# A minibinder against a bacterial SHSP domain-containing protein

The starting design was an 89-residue minibinder that laid one of its strands alongside a strand of its target, a bacterial small heat shock protein (SHSP) domain-containing protein. All structures and binding effects described here were computed, and none was tested by experiment.

Target sequence: MEYLLKEVFYLKTGTRKEYPPVDIYESRNAVVFVIDLPGIETKDVLIKVYHNLLIIEGMKRELNNERCGIFICMEREFDSFRRILPIPVPVNPADGRATYSDGVLTVTLPKPKDRVYKIKIEKEKE

Starting binder sequence: SKLEKKQNKIKKFFKKEYGIDVEIEGDIVFVPFKGDDGYNIFVILDEDGDLTLMPAPPYDPNDSKSPKSLTKKTFKKIFKKLLKVLNSN

Folding the sequences together gives this model.
């Protein structure tokens, strides 16, 4: 494919799994990022666009951490996170929206719209 | 800092090889390829020194025609050259 727009393409040296996990899909009118972020408070998440990158960063706070024991297993993520994702097609981020429901953050970036302008013809007075 | 030293090597590489002045924002190096067939490359270094090279189309909300010319071969070539620069003394 000559375009990279339908394929998230990057090269990296490490093998660490990216967090949070993200699906990216393109509809006719938008690019949508679907992000698994369970147990997050939206006030702790910042969503930024820098050129052609979507940047999602924040922290996952430990909730109700009143402990009367010791950990046997600690696999949950409780620290800061940062995910950098390419935006595969031109978008208008000023009209972007984000929603969070059931542990899923959805970021919608609309594509630019072509505008049609009608030019009125004025008759000169005689 | 260690990050800044590596970013300076990346800056010099793109200036020397492509005549491109890069922009640095935090840990992200933005590489604007100019022209109608241009594309953006982002070079990101994490805390472990791992390199990520990520292309994306130019951000222009008023232009519905995106650049199209980056091949995987060219992208891999840039990646290999950057690794040599970053691993050299």
């Amino acid at each position: 494919m000559e375009y990279l727009l339908k394929e998230v393409f990057y090269l990296k040296t490490g093998t660490r799994k990216e967090y949070p996990p993200v699906d990216i899909y393109e509809s006719r009118n938008a690019v949508v990022f679907v992000i698994d972020l369970p147990g997050i408070e939206t006030k702790d998440v910042l969503i930024k666009v820098y050129h052609n990158l979507l940047i999602i960063e924040g922290m996952k706070r430990e909730l109700n951490n009143e402990r009367c024991g010791i950990f046997i297993c600690m696999e949950r993520e409780f620290d800061s996170f940062r995910r950098i994702l390419p935006i595969p097609v031109p978008v208008n981020p000023a009209d972007g929206r984000a929603t969070y429901s059931d542990g899923v953050l959805t970021v919608t970036l609309p594509k630019p719209k072509d505008r049609v302008y009608k030019i009125k013809i004025e008759k000169e007075k005689e | 800092s260690k990050l800044e030293k590596k970013q300076n090597k990346i800056k010099k590489f793109f200036k020397k090889e492509y005549g491109i002045d890069v922009e640095i924002e935090g840990d992200i190096v933005f590489v604007p390829f100019k022209g109608d067939d241009g594309y953006n490359i982002f070079v990101i270094l994490d805390e472990d020194g791992d390199l990520t090279l990520m292309p994306a189309p130019p951000y222009d909300p008023n232009d519905s025609k995106s650049p199209k010319s980056l091949t995987k071969k060219t992208f891999k070539k840039i990646f290999k050259k950057l690794l040599k620069v970053l691993n050299s003394n």

On the binder's fourth strand, Leu51 and Leu53 formed backbone hydrogen bonds with target Thr13 and Leu11. Phe75, Phe79 and Leu83 of the binder's second helix covered the target segment from Phe9 to Thr13. The binder's sheet met a second surface, where Ile28, Phe30, Phe42 and Ile44 rested against a patch comprising target Tyr50 to Leu53 and Ile84.

Each candidate carried one or more replacements in the template, meaning the best binder found up to that point.

## The paired strands

For the Pro55Ala variant, the predicted strength of binding grew. Binder Pro55, on the fourth strand, had rested against target Phe9, but proline has no amide hydrogen to donate to a neighboring strand. Alanine kept the contact and added a backbone hydrogen bond with target Phe9, which binder Leu70 now also touched. The longer strand pairing probably explained the gain, and this candidate became the template.

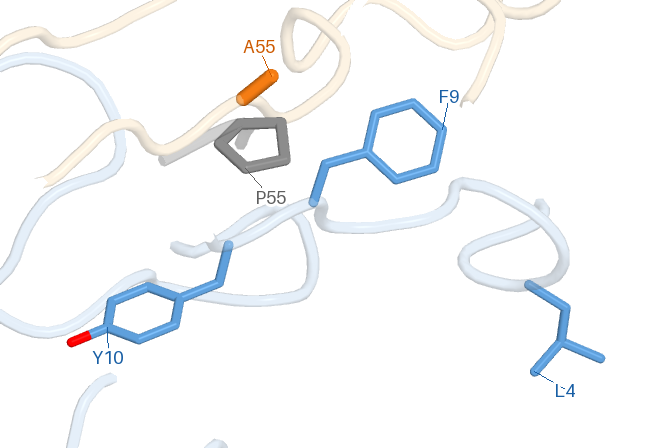
Pro55Ala near target Leu4, Phe9 and Tyr10, with the old side chain in gray, the new one in orange and target residues in blue. In every panel, a dashed line is a polar contact in that particular model; a bond that most other predictions lack is treated as absent in the text.

Ala55Gly was evaluated for its effect on binding, and the prediction was neutral. Glycine preserved the backbone bond to target Phe9 but gave up the packing against it, while binder Lys72 gained a contact with target Leu4. This suggested that the available backbone amide mattered more than the methyl group. Alanine stayed in the template.

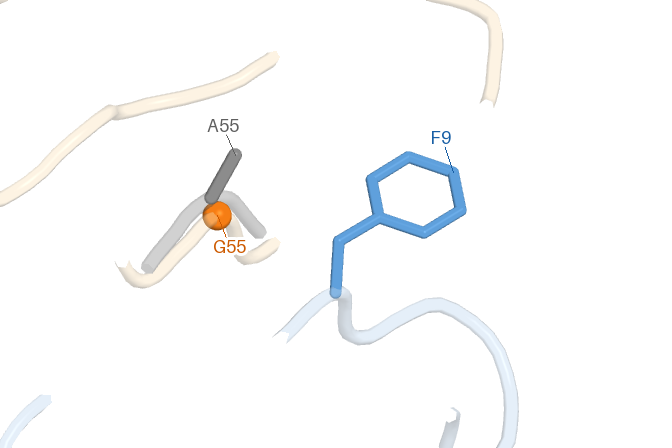
Ala55Gly beside target Phe9.

The modeled complex suggested that Leu53Val left binding about where it was. This fourth-strand position held target Leu11 through its backbone, which valine, a residue well suited to strands, did equally well. Binder Tyr59 lost its contact with target Asn52 at no evident cost. The replacement was not carried forward.

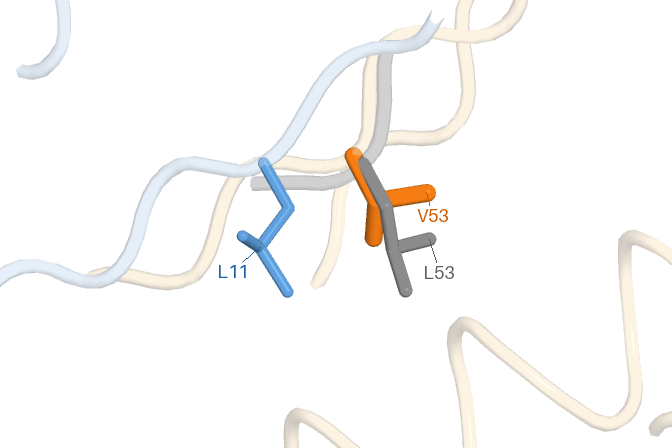
Binder Leu53Val beside target Leu11.

## The sheet face and neighboring loops

Set against the template, Phe42Tyr was predicted to be equivalent. On the binder's third strand, phenylalanine had lain against target His51, Asn52 and Leu53. Tyrosine retained those contacts and added hydrogen bonds to the backbone and side chain of target Asn52, while binder Tyr59 lost its contact there. The new bonds may only have repaid the cost of removing water from the hydroxyl. The template was unchanged.

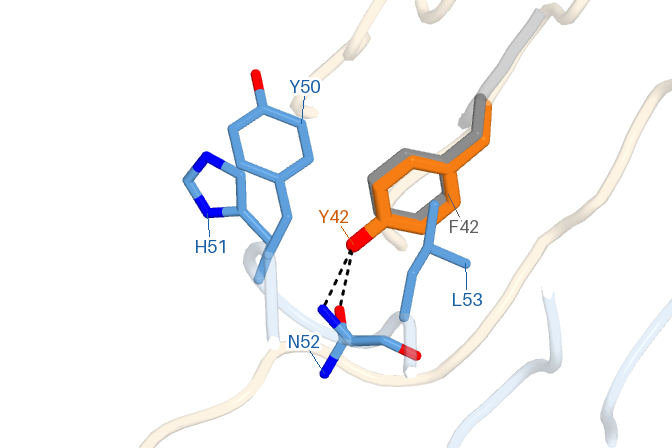
Phe42Tyr with target Tyr50, His51, Asn52 and Leu53.

The Glu23Leu + Ile28Gln + Leu51Asn variant was predicted to bind far more weakly than the template. Binder Glu23, on the first strand, had hydrogen-bonded to target Tyr50 and His51. Ile28, on the second, had nestled against target Tyr50, Leu53 and Ile84, and binder Leu51 had paired with target Thr13. The candidate could not be placed reliably on the target, so its new contacts were unknown. Removing a hydrogen-bonding group and putting polar amides at hydrophobic positions were both plausible causes, but no single replacement could be blamed. All were discarded.

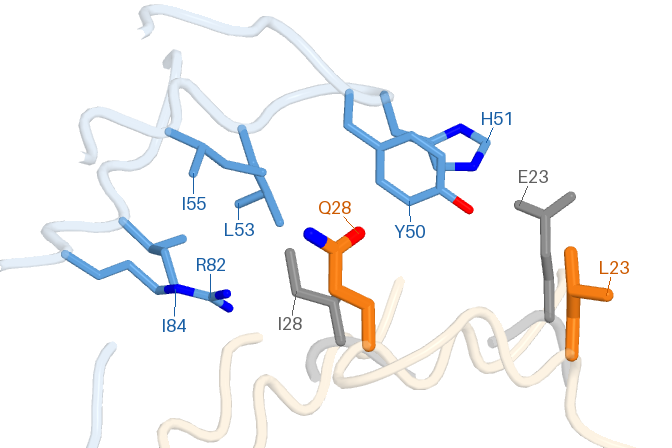
Ile28Gln and Glu23Leu with target Tyr50, His51, Leu53, Ile55, Arg82 and Ile84.

For the Ser64Ala variant, the computed strength of binding persisted. Neither residue at this binder loop position made a lasting contact with the target, so the hydroxyl apparently contributed little. Binder Tyr59 picked up a contact with target Val91, but the template stayed as it was.

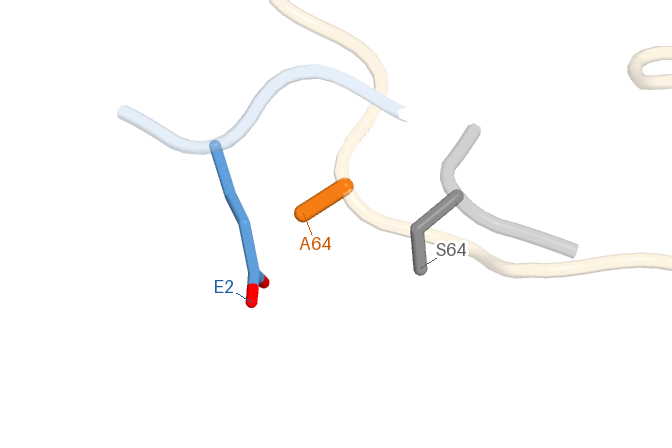
Ser64Ala near target Glu2, with the earlier binder superimposed on the new pose.

When Phe30His + Phe42Tyr + Asp50Glu was evaluated, the computed effect was neutral. Histidine on the binder's second strand kept the phenylalanine's contacts with target Tyr50 and His51 and added a hydrogen bond to the latter. Binder Tyr42 again bonded to target Asn52. Glutamate on the fourth strand held target Thr13 as aspartate had, and also reached the backbone of target Gly14. Binder Glu23, however, lost its bond to target Tyr50. The added polar contacts brought no net advantage, and the candidate was set aside.

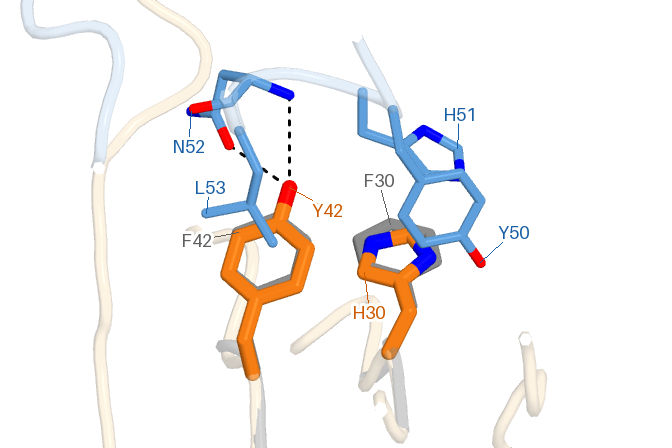
Phe42Tyr and Phe30His with target Tyr50, His51, Asn52 and Leu53.

The modeled complex suggested that Phe42Tyr + Asp50Glu + Pro58Ser tightened binding. Binder Tyr42 preserved the ring's packing and bonded to the backbone of target Asn52, while Glu50 again added a bond to the backbone of target Gly14. In the loop after the fourth strand, Ser58 only grazed target Asn52, where proline had made no lasting contact. Binder Tyr59 exchanged its contact with target Asn52 for one with target Lys6.

This candidate differed from the previous one in keeping Phe30 and introducing Ser58. A more flexible loop may have helped, but the contribution of each replacement was not isolated. All three entered the template.

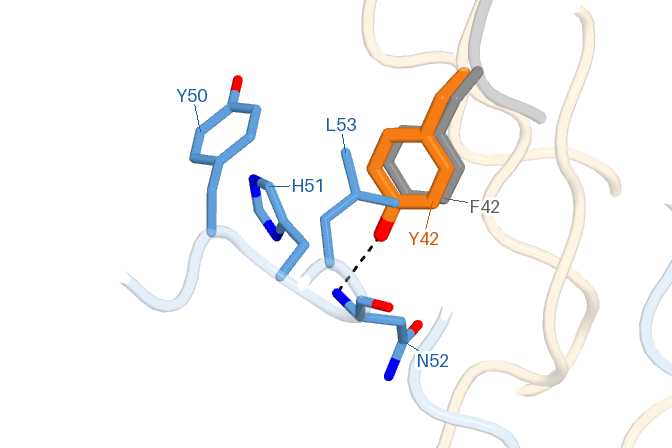
The Phe42Tyr replacement of this candidate with target Tyr50, His51, Asn52 and Leu53.

## The fourth strand and the second helix

Compared with the new template, Asn40His + Glu50Lys + Leu70Tyr was predicted to be worse. Histidine on the binder's third strand maintained asparagine's hydrogen bond to target Asn52, and tyrosine in the loop touched target Phe9 as leucine had. Lysine, however, lost glutamate's bonds to target Thr13 and Gly14 and merely brushed target Thr13 and Arg16. Binder Tyr39 and Ala55 also lost their packing against target Phe9, and Tyr59 left target Lys6. Exchanging a hydrogen-bond acceptor for a positive charge near an arginine was a likely contributor, although the other replacements could have shared the blame. None was kept.

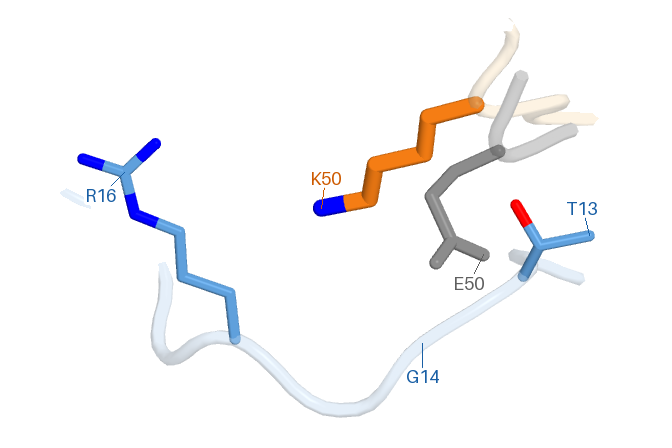
Glu50Lys with target Thr13, Gly14 and Arg16.

The Asn87Asp variant was expected to bind more tightly than the template. The position lay near the end of the binder's second helix, and neither side chain was in steady contact with the target, so the contacts did not explain the gain. A longer-range effect of the negative charge was one possibility. Asp87 was carried forward.

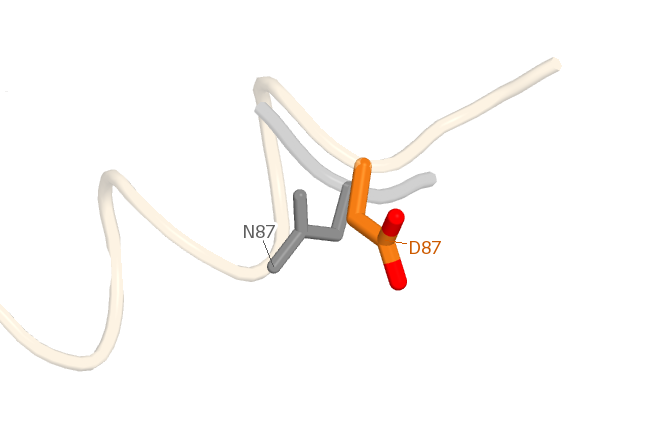
Asn87Asp, with no target residue close enough to be drawn.

For the Phe79Tyr variant, the predicted strength of binding held steady. Phenylalanine on the binder's second helix had covered target Leu11 and Lys12. Tyrosine extended the contact to target Thr13 and hydrogen-bonded to the target backbone at Lys12 and Thr13, while binder Glu50 shifted its packing from target Thr13 to Gly14. As with Phe42Tyr alone, the hydroxyl may simply have traded bonds with water for bonds with protein. The template kept phenylalanine.

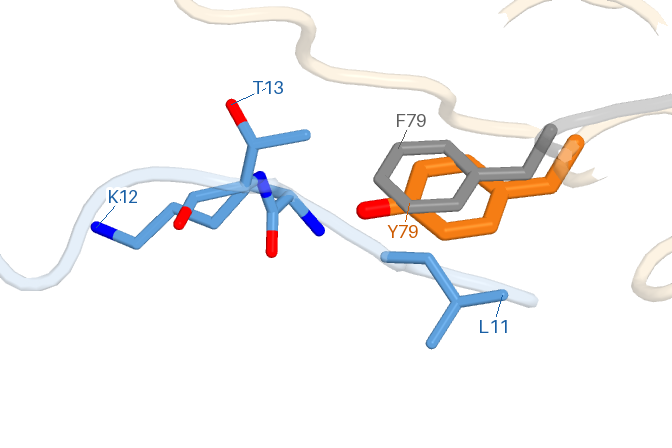
Phe79Tyr with target Leu11, Lys12 and Thr13.

Met54Tyr + Lys72Glu + Phe79Tyr was assessed for its effect on binding, and the prediction was unfavorable. Binder Met54, on the fourth strand, had touched target Tyr10 and Ile84, linking the two target surfaces. Tyrosine kept these contacts, reached target Pro86 and bonded to the backbone of target Ile84. On the binder's helix, Glu72 lay against target Phe9 as lysine had, and Tyr79 repeated its backbone bonds.

The contacts gave no clear reason for the decline. Since Phe79Tyr alone had been neutral, suspicion fell on the other replacements or on the combination. A rigid ring may have fitted less easily than methionine, or the new negative charge may have repelled target Glu7, the salt-bridge partner of Lys72 in the starting design. The candidate was dropped.

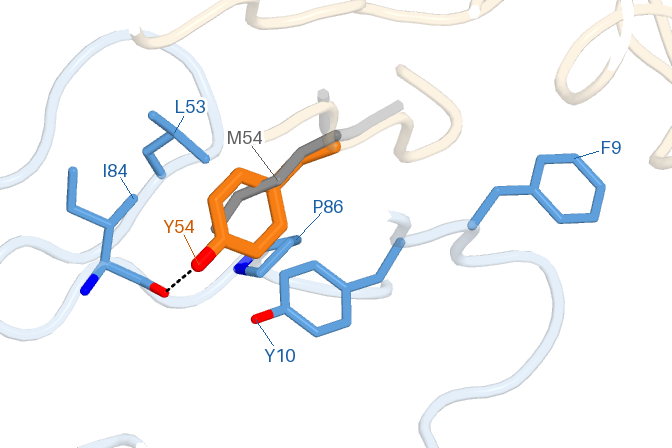
Met54Tyr with target Phe9, Tyr10, Leu53, Ile84 and Pro86.

The modeled complex suggested that Phe30Tyr + Glu50Tyr + Phe75Lys greatly loosened binding. Binder Tyr30 preserved the ring contacts with target Tyr50 and His51. Tyrosine at binder position 50 spread across target Thr13, Gly14 and Arg16 but lacked glutamate's hydrogen bond to Thr13. On the helix, Phe75 had covered target Phe9, Tyr10 and Leu11, whereas lysine reached only Phe9. Among other shifts, binder Tyr39 and Thr52 lost their packing against target Phe9 and Tyr10, respectively. Both the missing bond and the loss of aromatic cover could have contributed, and the template was retained.

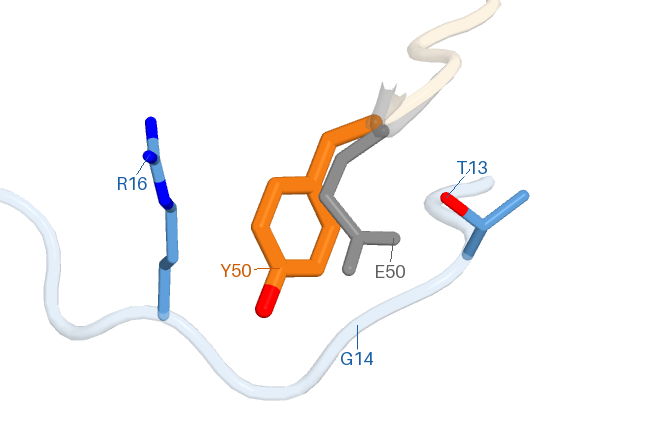
Binder Glu50Tyr with target Thr13, Gly14 and Arg16.

Relative to the template, Leu70Met was computed to be equivalent. Both side chains reached from the binder loop to target Phe9, which seemed to accept either nonpolar shape. Binder Tyr59 gained a contact with target Tyr3 without evident benefit, and leucine remained.

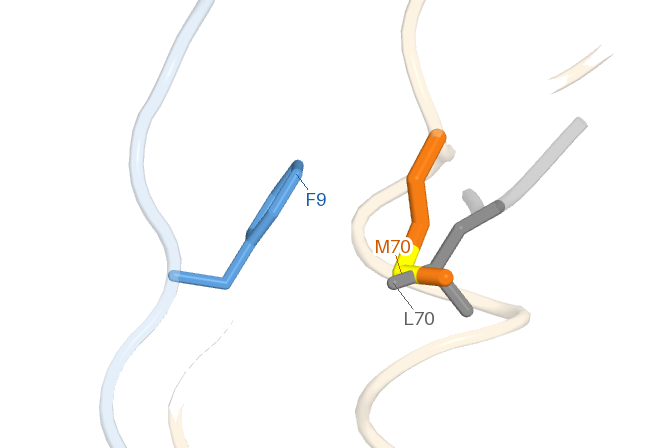
Leu70Met beside target Phe9.

The Glu50Asp variant and the template were predicted to bind about equally well. This return to the starting residue preserved the hydrogen bond to target Thr13, while the packing moved from target Thr13 to Gly14. Either length of acidic side chain apparently served, and glutamate stayed.

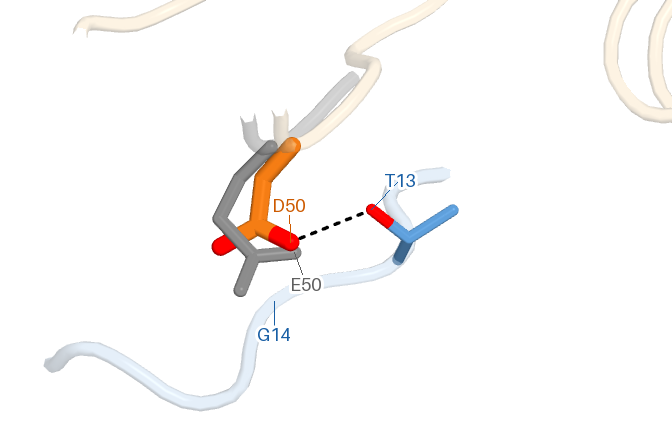
Glu50Asp with target Thr13 and Gly14.

For the Glu50Leu variant, the predicted strength of binding shrank sharply. Leucine still touched target Thr13, but its side chain could not form the hydrogen bond. Elsewhere, binder Tyr39 lost its packing against target Phe9 and Tyr42 against target Tyr50, while binder Phe79 gained a contact with target Thr13. As a single replacement, this candidate gave the clearest sign that the carboxylate mattered. That inference fitted the tolerance of aspartate and the poorer results of the combinations carrying lysine or tyrosine here. Leucine was not adopted.

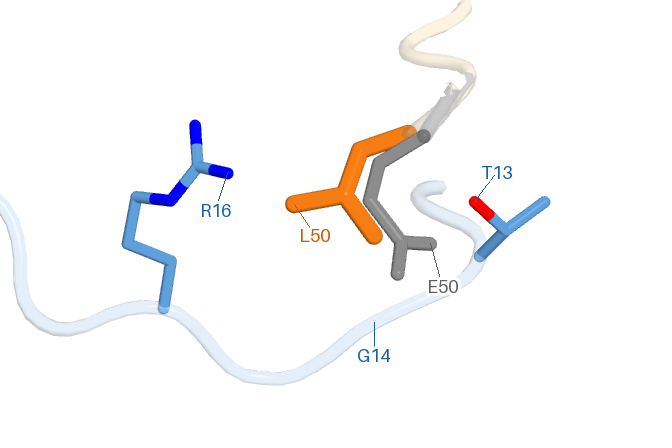
Glu50Leu with target Thr13, Gly14 and Arg16.

## The interface as a whole

The best design carried Phe42Tyr + Asp50Glu + Pro55Ala + Pro58Ser + Asn87Asp. It was predicted to bind far better than the starting design, and its interface was modeled with confidence.

Final binder sequence: SKLEKKQNKIKKFFKKEYGIDVEIEGDIVFVPFKGDDGYNIYVILDEDGELTLMAAPSYDPNDSKSPKSLTKKTFKKIFKKLLKVLDSN

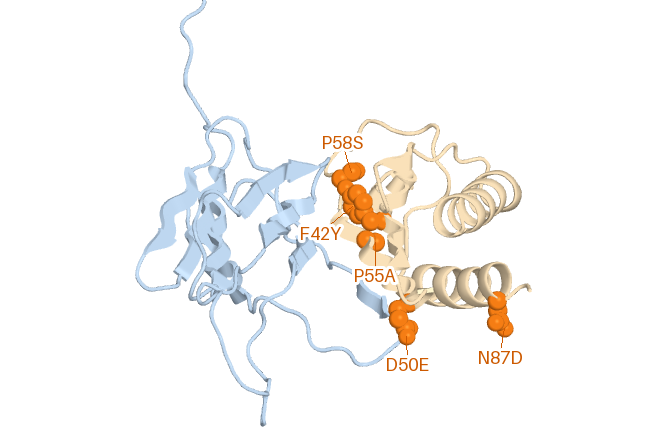
The final complex, with the target in pale blue, the binder in pale orange and side chains that differ from the starting design as orange spheres.

The predictions favored a binder strand that paired with target Thr13, Leu11 and Phe9 through positions 51, 53 and 55. Leucine or valine served at 53, while 55 did best with an available backbone amide, supplied by alanine or glycine. Binder position 50 called for aspartate or glutamate, able to hydrogen-bond to target Thr13.

Around this strand, the favored designs kept nonpolar cover. Phe75 and an aromatic ring at 79 lay over the target strand, leucine or methionine at 70 met target Phe9, and Met54 spanned target Tyr10 and Ile84. Binder Ile28 and rings at 30 and 42 covered the target patch from Tyr50 to Leu53, with Glu23 supplying hydrogen bonds. Asp87 was favored for no visible structural reason, and Ser58 only as part of a combination.

The clearest things to avoid were proline at binder position 55 and loss of the acid at 50. With less certainty, because the replacements came in groups, the predictions also disfavored leucine at 23, polar residues at 28, 51 and 75, and tyrosine at 54 together with glutamate at 72. Adding hydroxyls to rings that already packed well brought no predicted gain on its own, whereas extending the backbone pairing did.